# Designing a nanobody against ribosomal protein bS6

The target is small ribosomal subunit protein bS6 from Chloroflexota: MKQYELVIVISPEVDQENSDKIINNLSTLVNSNEGTIEDWDRWGMRKLAYPINKFREGNYASSLINIDPAKVTTIEGNIRSNEDILRHLLTTKD

The starting nanobody is: DVQLVESGGGLVQPGGSLRLSCAASESIFRGRAMAWYRQGPGEQRELVAVISVYGVTDYADSVKGRFTISRDNAKNMVYLLMSNLRPEDTAVYYCNRPNYTPWGQGTQVTVSS

In silico complex, binder last:
């Protein structure tokens, strides 16, 4: 088990209900891979340094995850397959 | 029971600098992103800067390049270093974690010649 921080940027076209579903689905995915995830911090709509898929803004959210490093590829694969997640950053202190 | 305490505000000339400090209770701070907000006269409170637990930062466009947010996780402290201050930066500054309801009293920053 190792601790990671996940930061995601959700498309500005996604409404509140669907952004909540995205976040809840990620939390469920972490839990189903025997990890734990903290409450999410919703930073709100932020301007991007460079456009992503024509968008100049996105909704930022972050959380801490504890999970087996062997399962990280599964988490990141799911994130990359979701077109409504414009960007993510998964980091650890090591 | 005071859970967020902002300090370091004051009166400063344009172009000057200030360093704001925020002491947060562990229950607000631990494992959470932290942010600075400000509210000018007759305005809504706006996000100025945010910092994640691992140090990922973002800033309002109006302060990019002039303000720096930082945190000390061992001390439950958040800081805002403000440089090249302008009259439009005049506001009460608040720290908090995003979407948390209780607010501190804030610290007044006044930029005038």
């Amino acid at each position: 088990m190792k601790q990671y921080e996940l930061v995601i940027v959700i498309s500005p076209e996604v409404d509140q209900e669907n952004s909540d579903k995205i976040i809840n689905n990620l939390s469920t995915l972490v839990n189903s891979n025997e990890g734990t995830i903290e409450d999410w911090d919703r930073w709100g709509m932020r301007k991007l340094a460079y456009p992503i898929n024509k968008f100049r803004e996105g909704n930022y959210a972050s959380s801490l995850i504890n999970i087996d490093p062997a399962k990280v590829t599964t988490i990141e694969g799911n994130i990359r397959s979701n077109e409504d997640i414009l960007r993510h950053l998964l980091t650890t202190k090591d | 029971d005071v859970q967020l305490v902002e300090s370091g505000g004051g009166l400063v000339q344009p172009g000057g600098s200030l360093r704001l400090s925020c002491a947060a209770s562990e229950s607000i701070f631990r494992g959470r992103a932290m942010a600075w907000y400000r509210q000018g006269p007759g305005e809504q409170r706006e996000l100025v800067a945010v910092i994640s637990v691992y140090g990922v930062t973002d800033y309002a466009d109006s302060v990019k390049g002039r303000f720096t947010i930082s945190r000390d996780n061992a001390k439950n402290m958040v800081y805002l270093l403000m440089s090249n201050l302008r009259p439009e930066d005049t506001a009460v500054y608040y720290c908090n974690r995003p979407n948390y309801t209780p607010w501190g009293q804030g610290t007044q920053v006044t930029v005038s010649s």

The site covers target strands carrying Gln3 to Glu5, Asp41 to Trp43, Leu64 and Thr91, with loop residues such as Asp39, Thr92 and Lys93 alongside. All structures and binding effects described here are computed, and none has been measured.

Numbering is sequential along each chain, with no antibody scheme. Mutated residues belong to the nanobody, and the residues they contact belong to the target. Each variant is built on and compared with the running best, initially the starting design.

## The central strands

Val53 in CDR2 rests on target Leu64 and hydrogen-bonds through its backbone to Glu5, while Asn99 in CDR3 hydrogen-bonds to the Arg42 backbone. What does V53I+N99M do?

Prediction: The variant is a far poorer predicted binder, with no reliable pose. Methionine cannot make asparagine's side-chain hydrogen bond and isoleucine adds bulk, but either could be responsible.

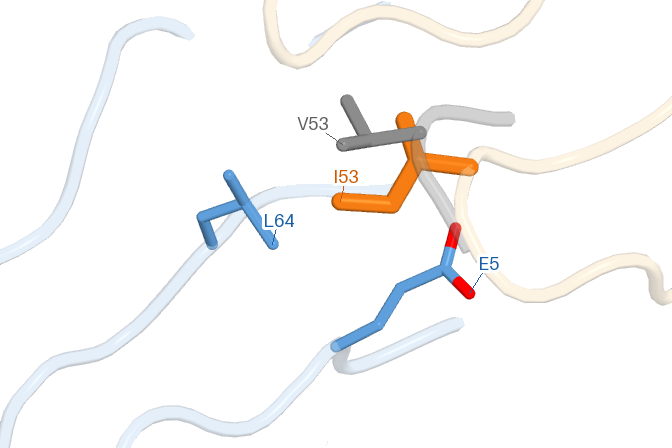
V53I beside target Glu5 and Leu64, with the old side chain gray, the new one orange and target residues blue. The close-ups each come from a single predicted structure, whose polar contacts are dashed; a bond that most other predictions lack is treated as absent in the text.

Val50 and Ser52 both lie against target Trp43, and Ser52 also hydrogen-bonds to Glu5. How does V50P+S52N fare?

Prediction: It is predicted to impair binding severely, and its placement is uncertain. Proline may disturb the nanobody's strand, or asparagine may not fit serine's space.

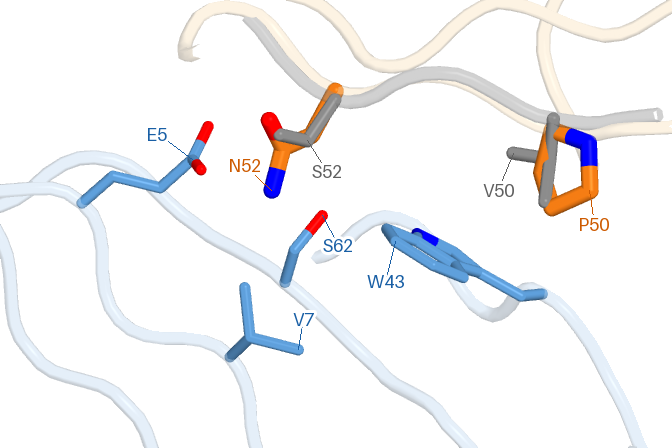
V50P+S52N laid onto the earlier design's pose, near target Glu5, Val7, Trp43 and Ser62.

Val56 also leans on target Trp43, and Asn99 bonds to the Arg42 backbone. What follows from V56T+N99P?

Prediction: This is a much poorer predicted binder that finds no convincing position. Threonine brings a hydroxyl to a nonpolar contact, and proline constrains CDR3 while removing a hydrogen-bonding group. Either could hurt.

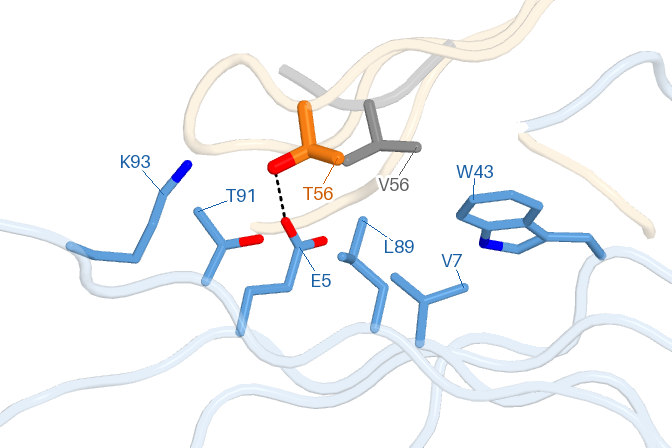
V56T near target Glu5, Trp43, Leu89 and Thr91.

## The acidic edge and the Glu5 patch

Arg32 in CDR1 forms salt bridges with target Asp39 and Asp41. Tyr54 hydrogen-bonds to Gln3, makes a backbone bond to Glu5, and lies across Tyr4, Glu5, Leu64 and Thr91 to Lys93. What is the effect of R32K+Y54L?

Prediction: The pair is predicted to impair binding greatly, leaving no dependable pose. Lysine keeps the charge without arginine's broad guanidinium group, and leucine lacks the flat ring, so shape may matter at either position.

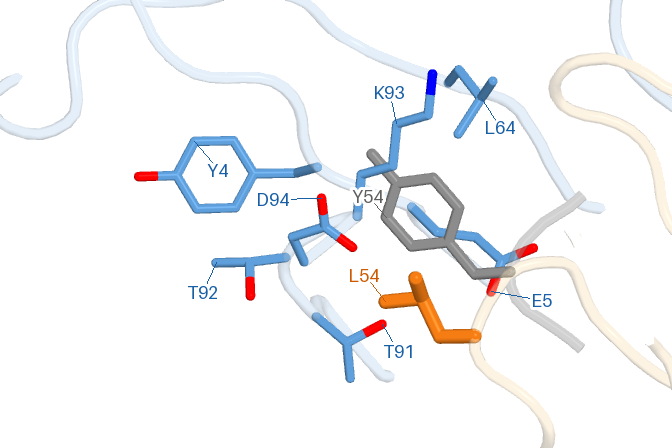
Y54L among target Tyr4, Glu5, Leu64 and Thr91 to Asp94.

Pro98 only grazes target Arg42, while Arg32 pairs with the two aspartates. How does R32K+P98A compare?

Prediction: It is a far poorer predicted binder, with no trustworthy placement. The recurrence of R32K casts suspicion on lysine, although losing proline could also loosen CDR3.

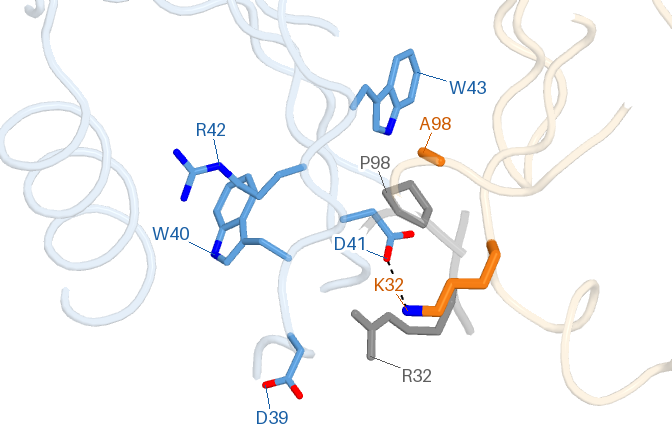
R32K+P98A beside target Asp39 to Trp43.

Val50 touches target Trp43, and Asn99 bonds to the Arg42 backbone. What happens with V50L+N99Q, which lengthens both side chains?

Prediction: The mutations are predicted to impair binding heavily, and the pose shifts. Leu50 still meets Trp43, while Gln99 lies on Trp43 and Gly44 without the bond to Arg42. Nanobody Ala33 and Pro98 gain contact with Trp43, but Ala33 stops packing against Asp41, Val53 leaves Leu64, and Val56 moves from Trp43 to Leu89. The added length may push the nanobody out of register.

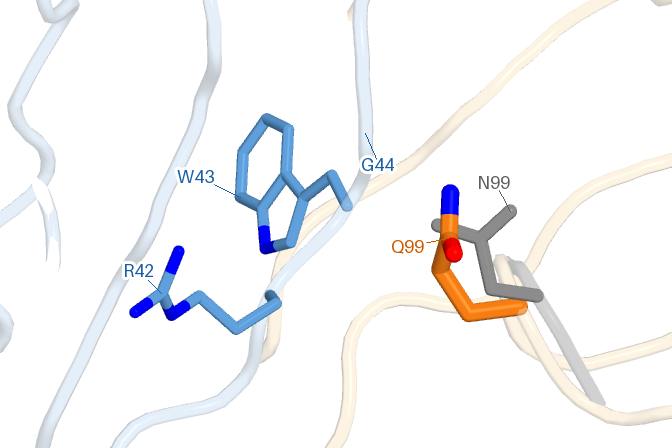
N99Q near target Arg42, Trp43 and Gly44, with the old binder laid onto the new pose.

Tyr54 covers the patch around target Glu5 and hydrogen-bonds to Gln3, as Asn99 does to the Arg42 backbone. What comes of Y54F+N99S?

Prediction: The variant is a better predicted binder and becomes the running best, so both mutations carry forward. Phe54 keeps the ring's contacts and the backbone bond to Glu5, and now simply rests against Gln3. Ser99 hardly reaches Arg42. Neither lost hydrogen bond seems essential, but the contacts do not explain the gain or show which mutation provides it.

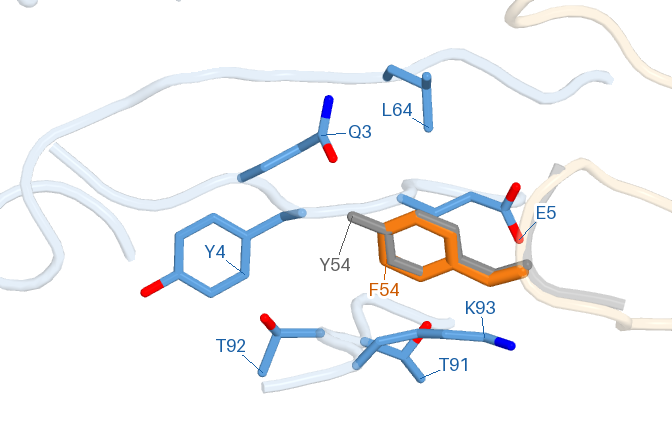
Y54F among target Gln3 to Glu5, Leu64 and Thr91 to Lys93.

In this running best, Arg32 lies against target Asp41 in a salt bridge, and Ser99 brushes Arg42. What does R32A+S99K do?

Prediction: It is a much poorer predicted binder. Ala32 scarcely meets Asp41, though nanobody Arg97 picks up a salt bridge to it, and Lys99 lies against Arg42. The replacement bridge may be an inadequate substitute, or the neighboring positive charges of Lys99 and Arg42 may be costly.

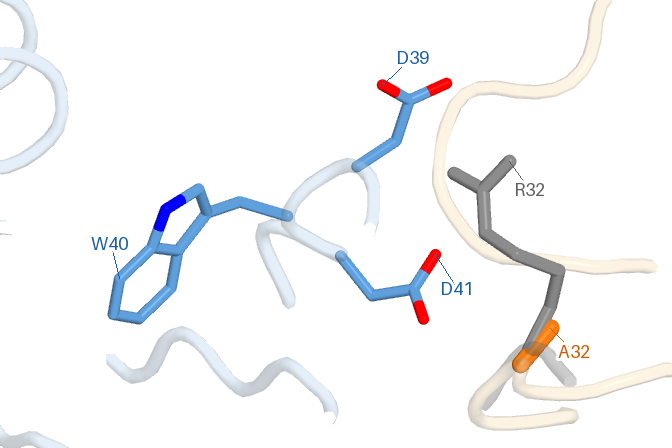
R32A beside target Asp39, Trp40 and Asp41.

## The tip of CDR2

Val53 contacts target Glu5 and Leu64, and Val56 contacts Trp43. How does V53I+V56K fare?

Prediction: It is predicted to impair binding sharply, and no credible pose emerges. Isoleucine may crowd the loop tip, while lysine puts a long, charged chain where a compact hydrophobic one sat.

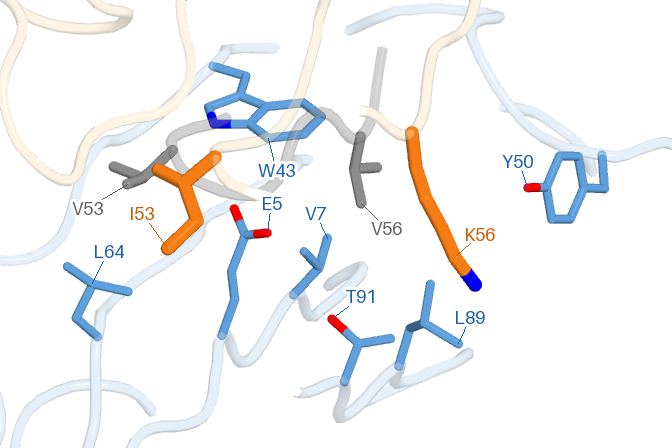
V53I+V56K near target Glu5, Trp43, Leu64 and Leu89.

Phe54 spans the patch around target Glu5, and Ser99 sits at the fringe of Arg42. What results from F54R+S99E?

Prediction: The result is a far poorer predicted binder whose position is unresolved. Both new charges have opposite charges nearby in principle, but arginine gives up the aromatic ring and could repel target Lys93. Glutamate may also be too long for position 99.

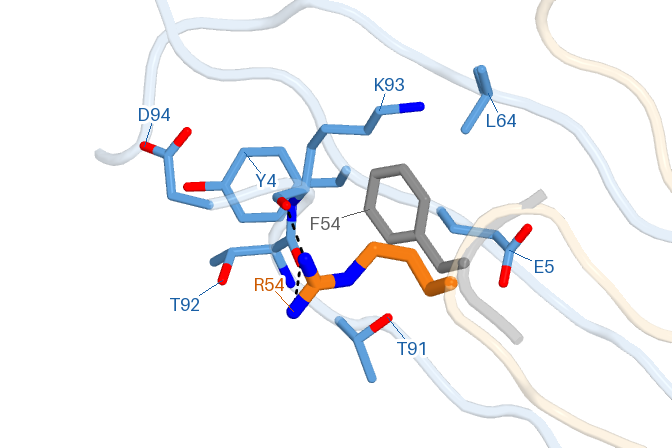
F54R near target Tyr4, Glu5, Leu64 and Thr91 to Asp94.

Gly31 in CDR1 lightly touches target Asp41 and Leu64, while Phe54 covers its broad patch. What about G31S+F54L?

Prediction: This pair is predicted to impair binding greatly. Ser31 makes the same faint contacts. Leu54 keeps Glu5, Thr92 and Lys93 but loses Gln3, Tyr4, Leu64 and Thr91. That smaller footprint is a plausible cause, though serine may also restrict the CDR1 backbone.

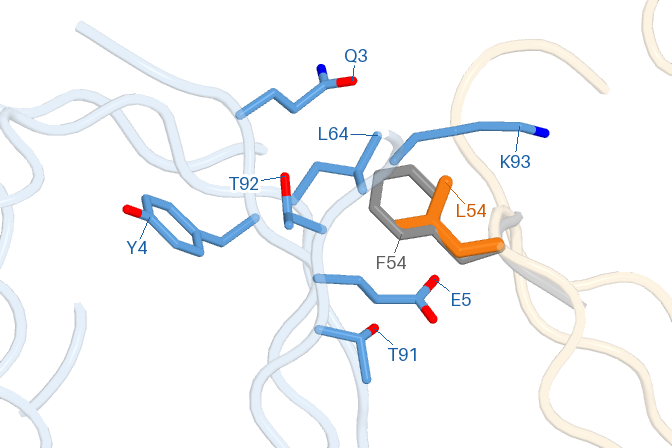
F54L among target Gln3 to Glu5, Leu64 and Thr91 to Lys93.

Val53 meets target Glu5 and Leu64, whereas Thr57 has no lasting contact with the target. How does V53I+T57R compare?

Prediction: It is a much poorer predicted binder. Ile53 keeps valine's contacts and Arg57 gains no steady partner, so the contacts offer no explanation. Every variant containing V53I has fared badly, which hints at limited room, but the mutation never appears alone.

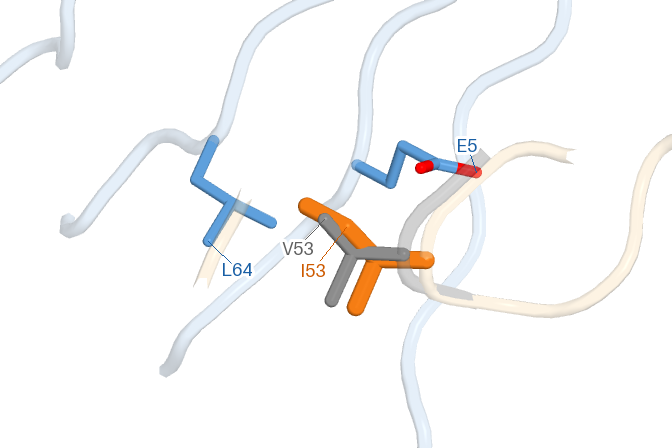
V53I next to target Glu5 and Leu64.

Ser52 hydrogen-bonds to target Glu5 and touches Trp43, close to the patch under Phe54. What is the effect of S52T+F54L?

Prediction: The variant is predicted to impair binding severely. Thr52 keeps serine's contacts and presses on Glu5, and nanobody Ser99 gains a hydrogen bond to the Arg42 backbone. Leu54, however, loses Gln3 and Thr91. Leucine again seems an incomplete substitute for a ring, although threonine's extra methyl group may contribute.

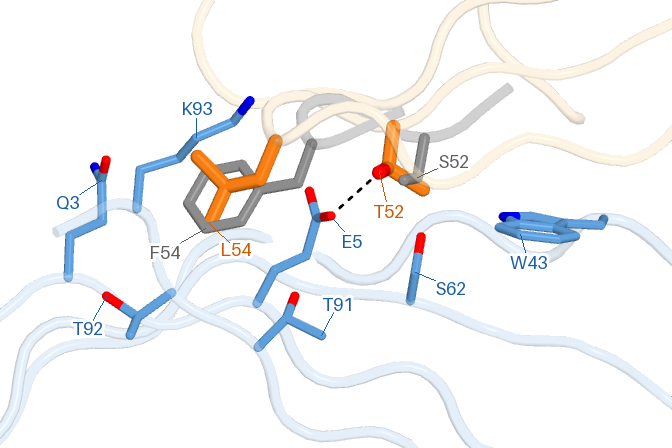
S52T+F54L near target Glu5, Trp43, Ser62 and Thr91 to Lys93.

## Around Trp43 and Asp41

Asp58, which starts out paired with target Arg46, lies against Trp43 in the running best. Val53 touches Leu64 and makes its backbone bond to Glu5. What does V53A+D58E do?

Prediction: It is predicted to improve binding, and this variant becomes the running best. Ala53 gives up Leu64 but keeps the backbone bond, and the longer Glu58 reaches Tyr60 as well as Trp43. Less crowding at position 53, more reach at 58, or both could explain the gain.

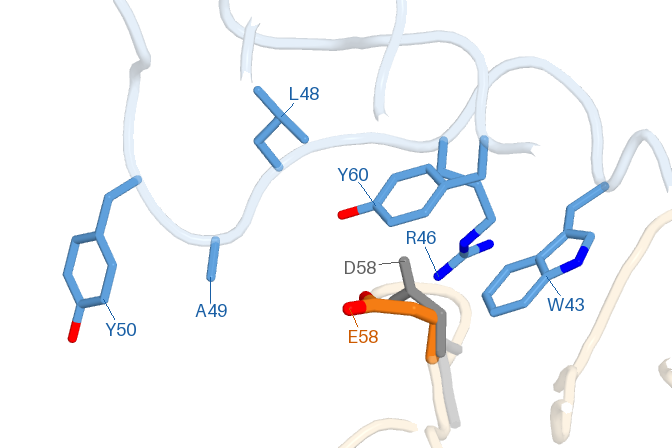
D58E near target Trp43, Arg46 and Tyr60.

Ala33 sits against target Asp41 and Trp43, with a backbone hydrogen bond to Asp41, and Phe54 still covers the Glu5 patch. How does A33L+F54Y fare?

Prediction: This is a far poorer predicted binder, without a reliable pose. Tyrosine fits at position 54 in the starting design, so leucine is the likelier culprit, perhaps by prying apart the close contact at Asp41.

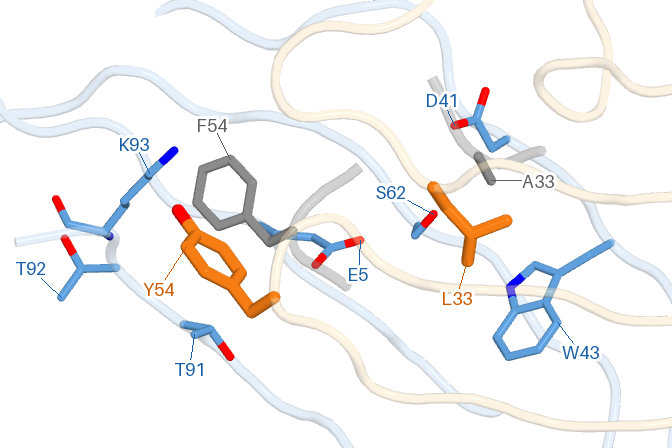
A33L+F54Y near target Glu5, Asp41, Trp43 and Thr91 to Lys93.

Gly31 now grazes only target Leu64, and Ser52 contacts Glu5 and Trp43. What follows from G31D+S52N?

Prediction: The pair is predicted to impair binding heavily, and the nanobody cannot be placed with any certainty. Aspartate adds negative charge near an already acidic surface, and asparagine may again be too large for position 52.

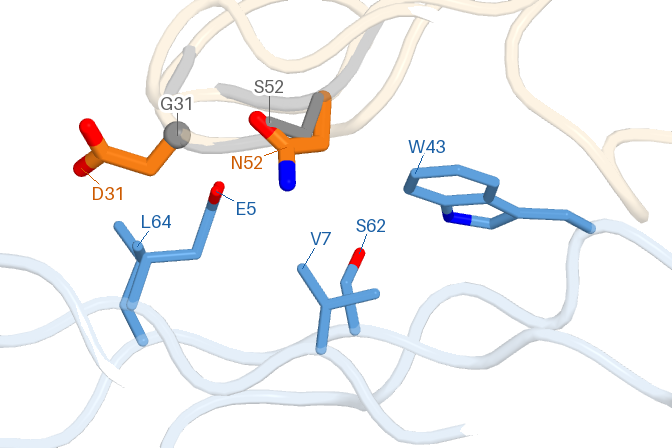
G31D+S52N laid onto the earlier design's pose, near target Glu5, Trp43, Ser62 and Leu64.

Arg32 holds its salt bridge with target Asp41, and Pro98 now rests on Trp43. What happens with R32K+P98I?

Prediction: The variant is a poorer predicted binder. Ile98 spreads across Asp41, Arg42 and Trp43, but Lys32 only skims Asp39 and Asp41 and forms no salt bridge. The extra packing probably fails to make up for the lost bridge.

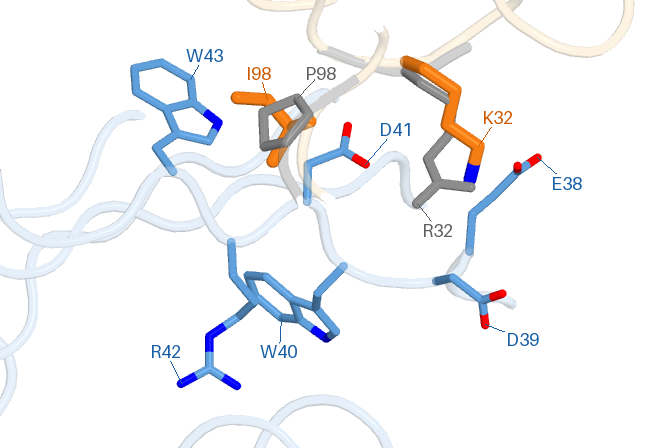
R32K+P98I beside target Glu38 to Trp43.

## The complete interface

The best design overall carries V53A+Y54F+D58E+N99S: DVQLVESGGGLVQPGGSLRLSCAASESIFRGRAMAWYRQGPGEQRELVAVISAFGVTEYADSVKGRFTISRDNAKNMVYLLMSNLRPEDTAVYYCNRPSYTPWGQGTQVTVSS

It is a far better predicted binder than the starting nanobody, and its modelled interface is moderately confident.

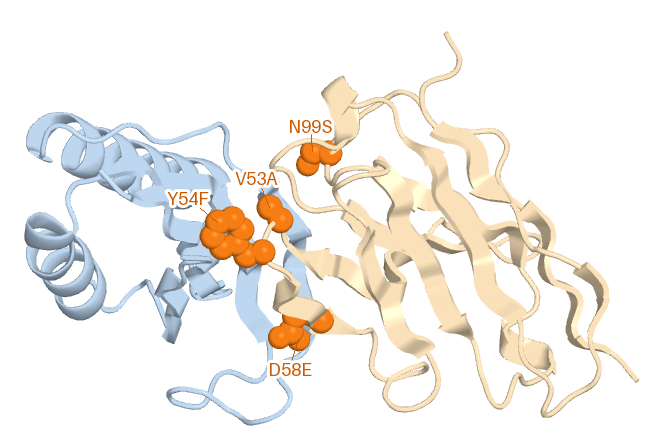
The whole final complex, with the target pale blue, the nanobody pale orange and side chains that differ from the start as orange spheres.

## What this target wants

Because the mutations come in pairs, preferences at single positions remain inferences. The predictions favor an aromatic ring at nanobody position 54, with phenylalanine covering target Gln3 to Glu5, Leu64 and Thr91 to Lys93. Beside it they favor small residues: Ser52 hydrogen-bonding to Glu5, and Ala53 bonding to it through the backbone.

At target Asp41, they favor Arg32 for the salt bridge and a small Ala33 for close backbone contact. Target Trp43 is best surrounded by the nanobody's compact Ala33, Val50, Ser52, Val56 and Pro98, with Glu58 extending to target Tyr60. Framework Asp61 adds a salt bridge to target Lys47, though no variant tests it.

The predictions disfavor variants with leucine or arginine at 54, lysine or alanine at 32, larger side chains at 31, 33, 50, 52 or 53, threonine or lysine at 56, and long side chains or proline at 99, where a short polar residue suits best.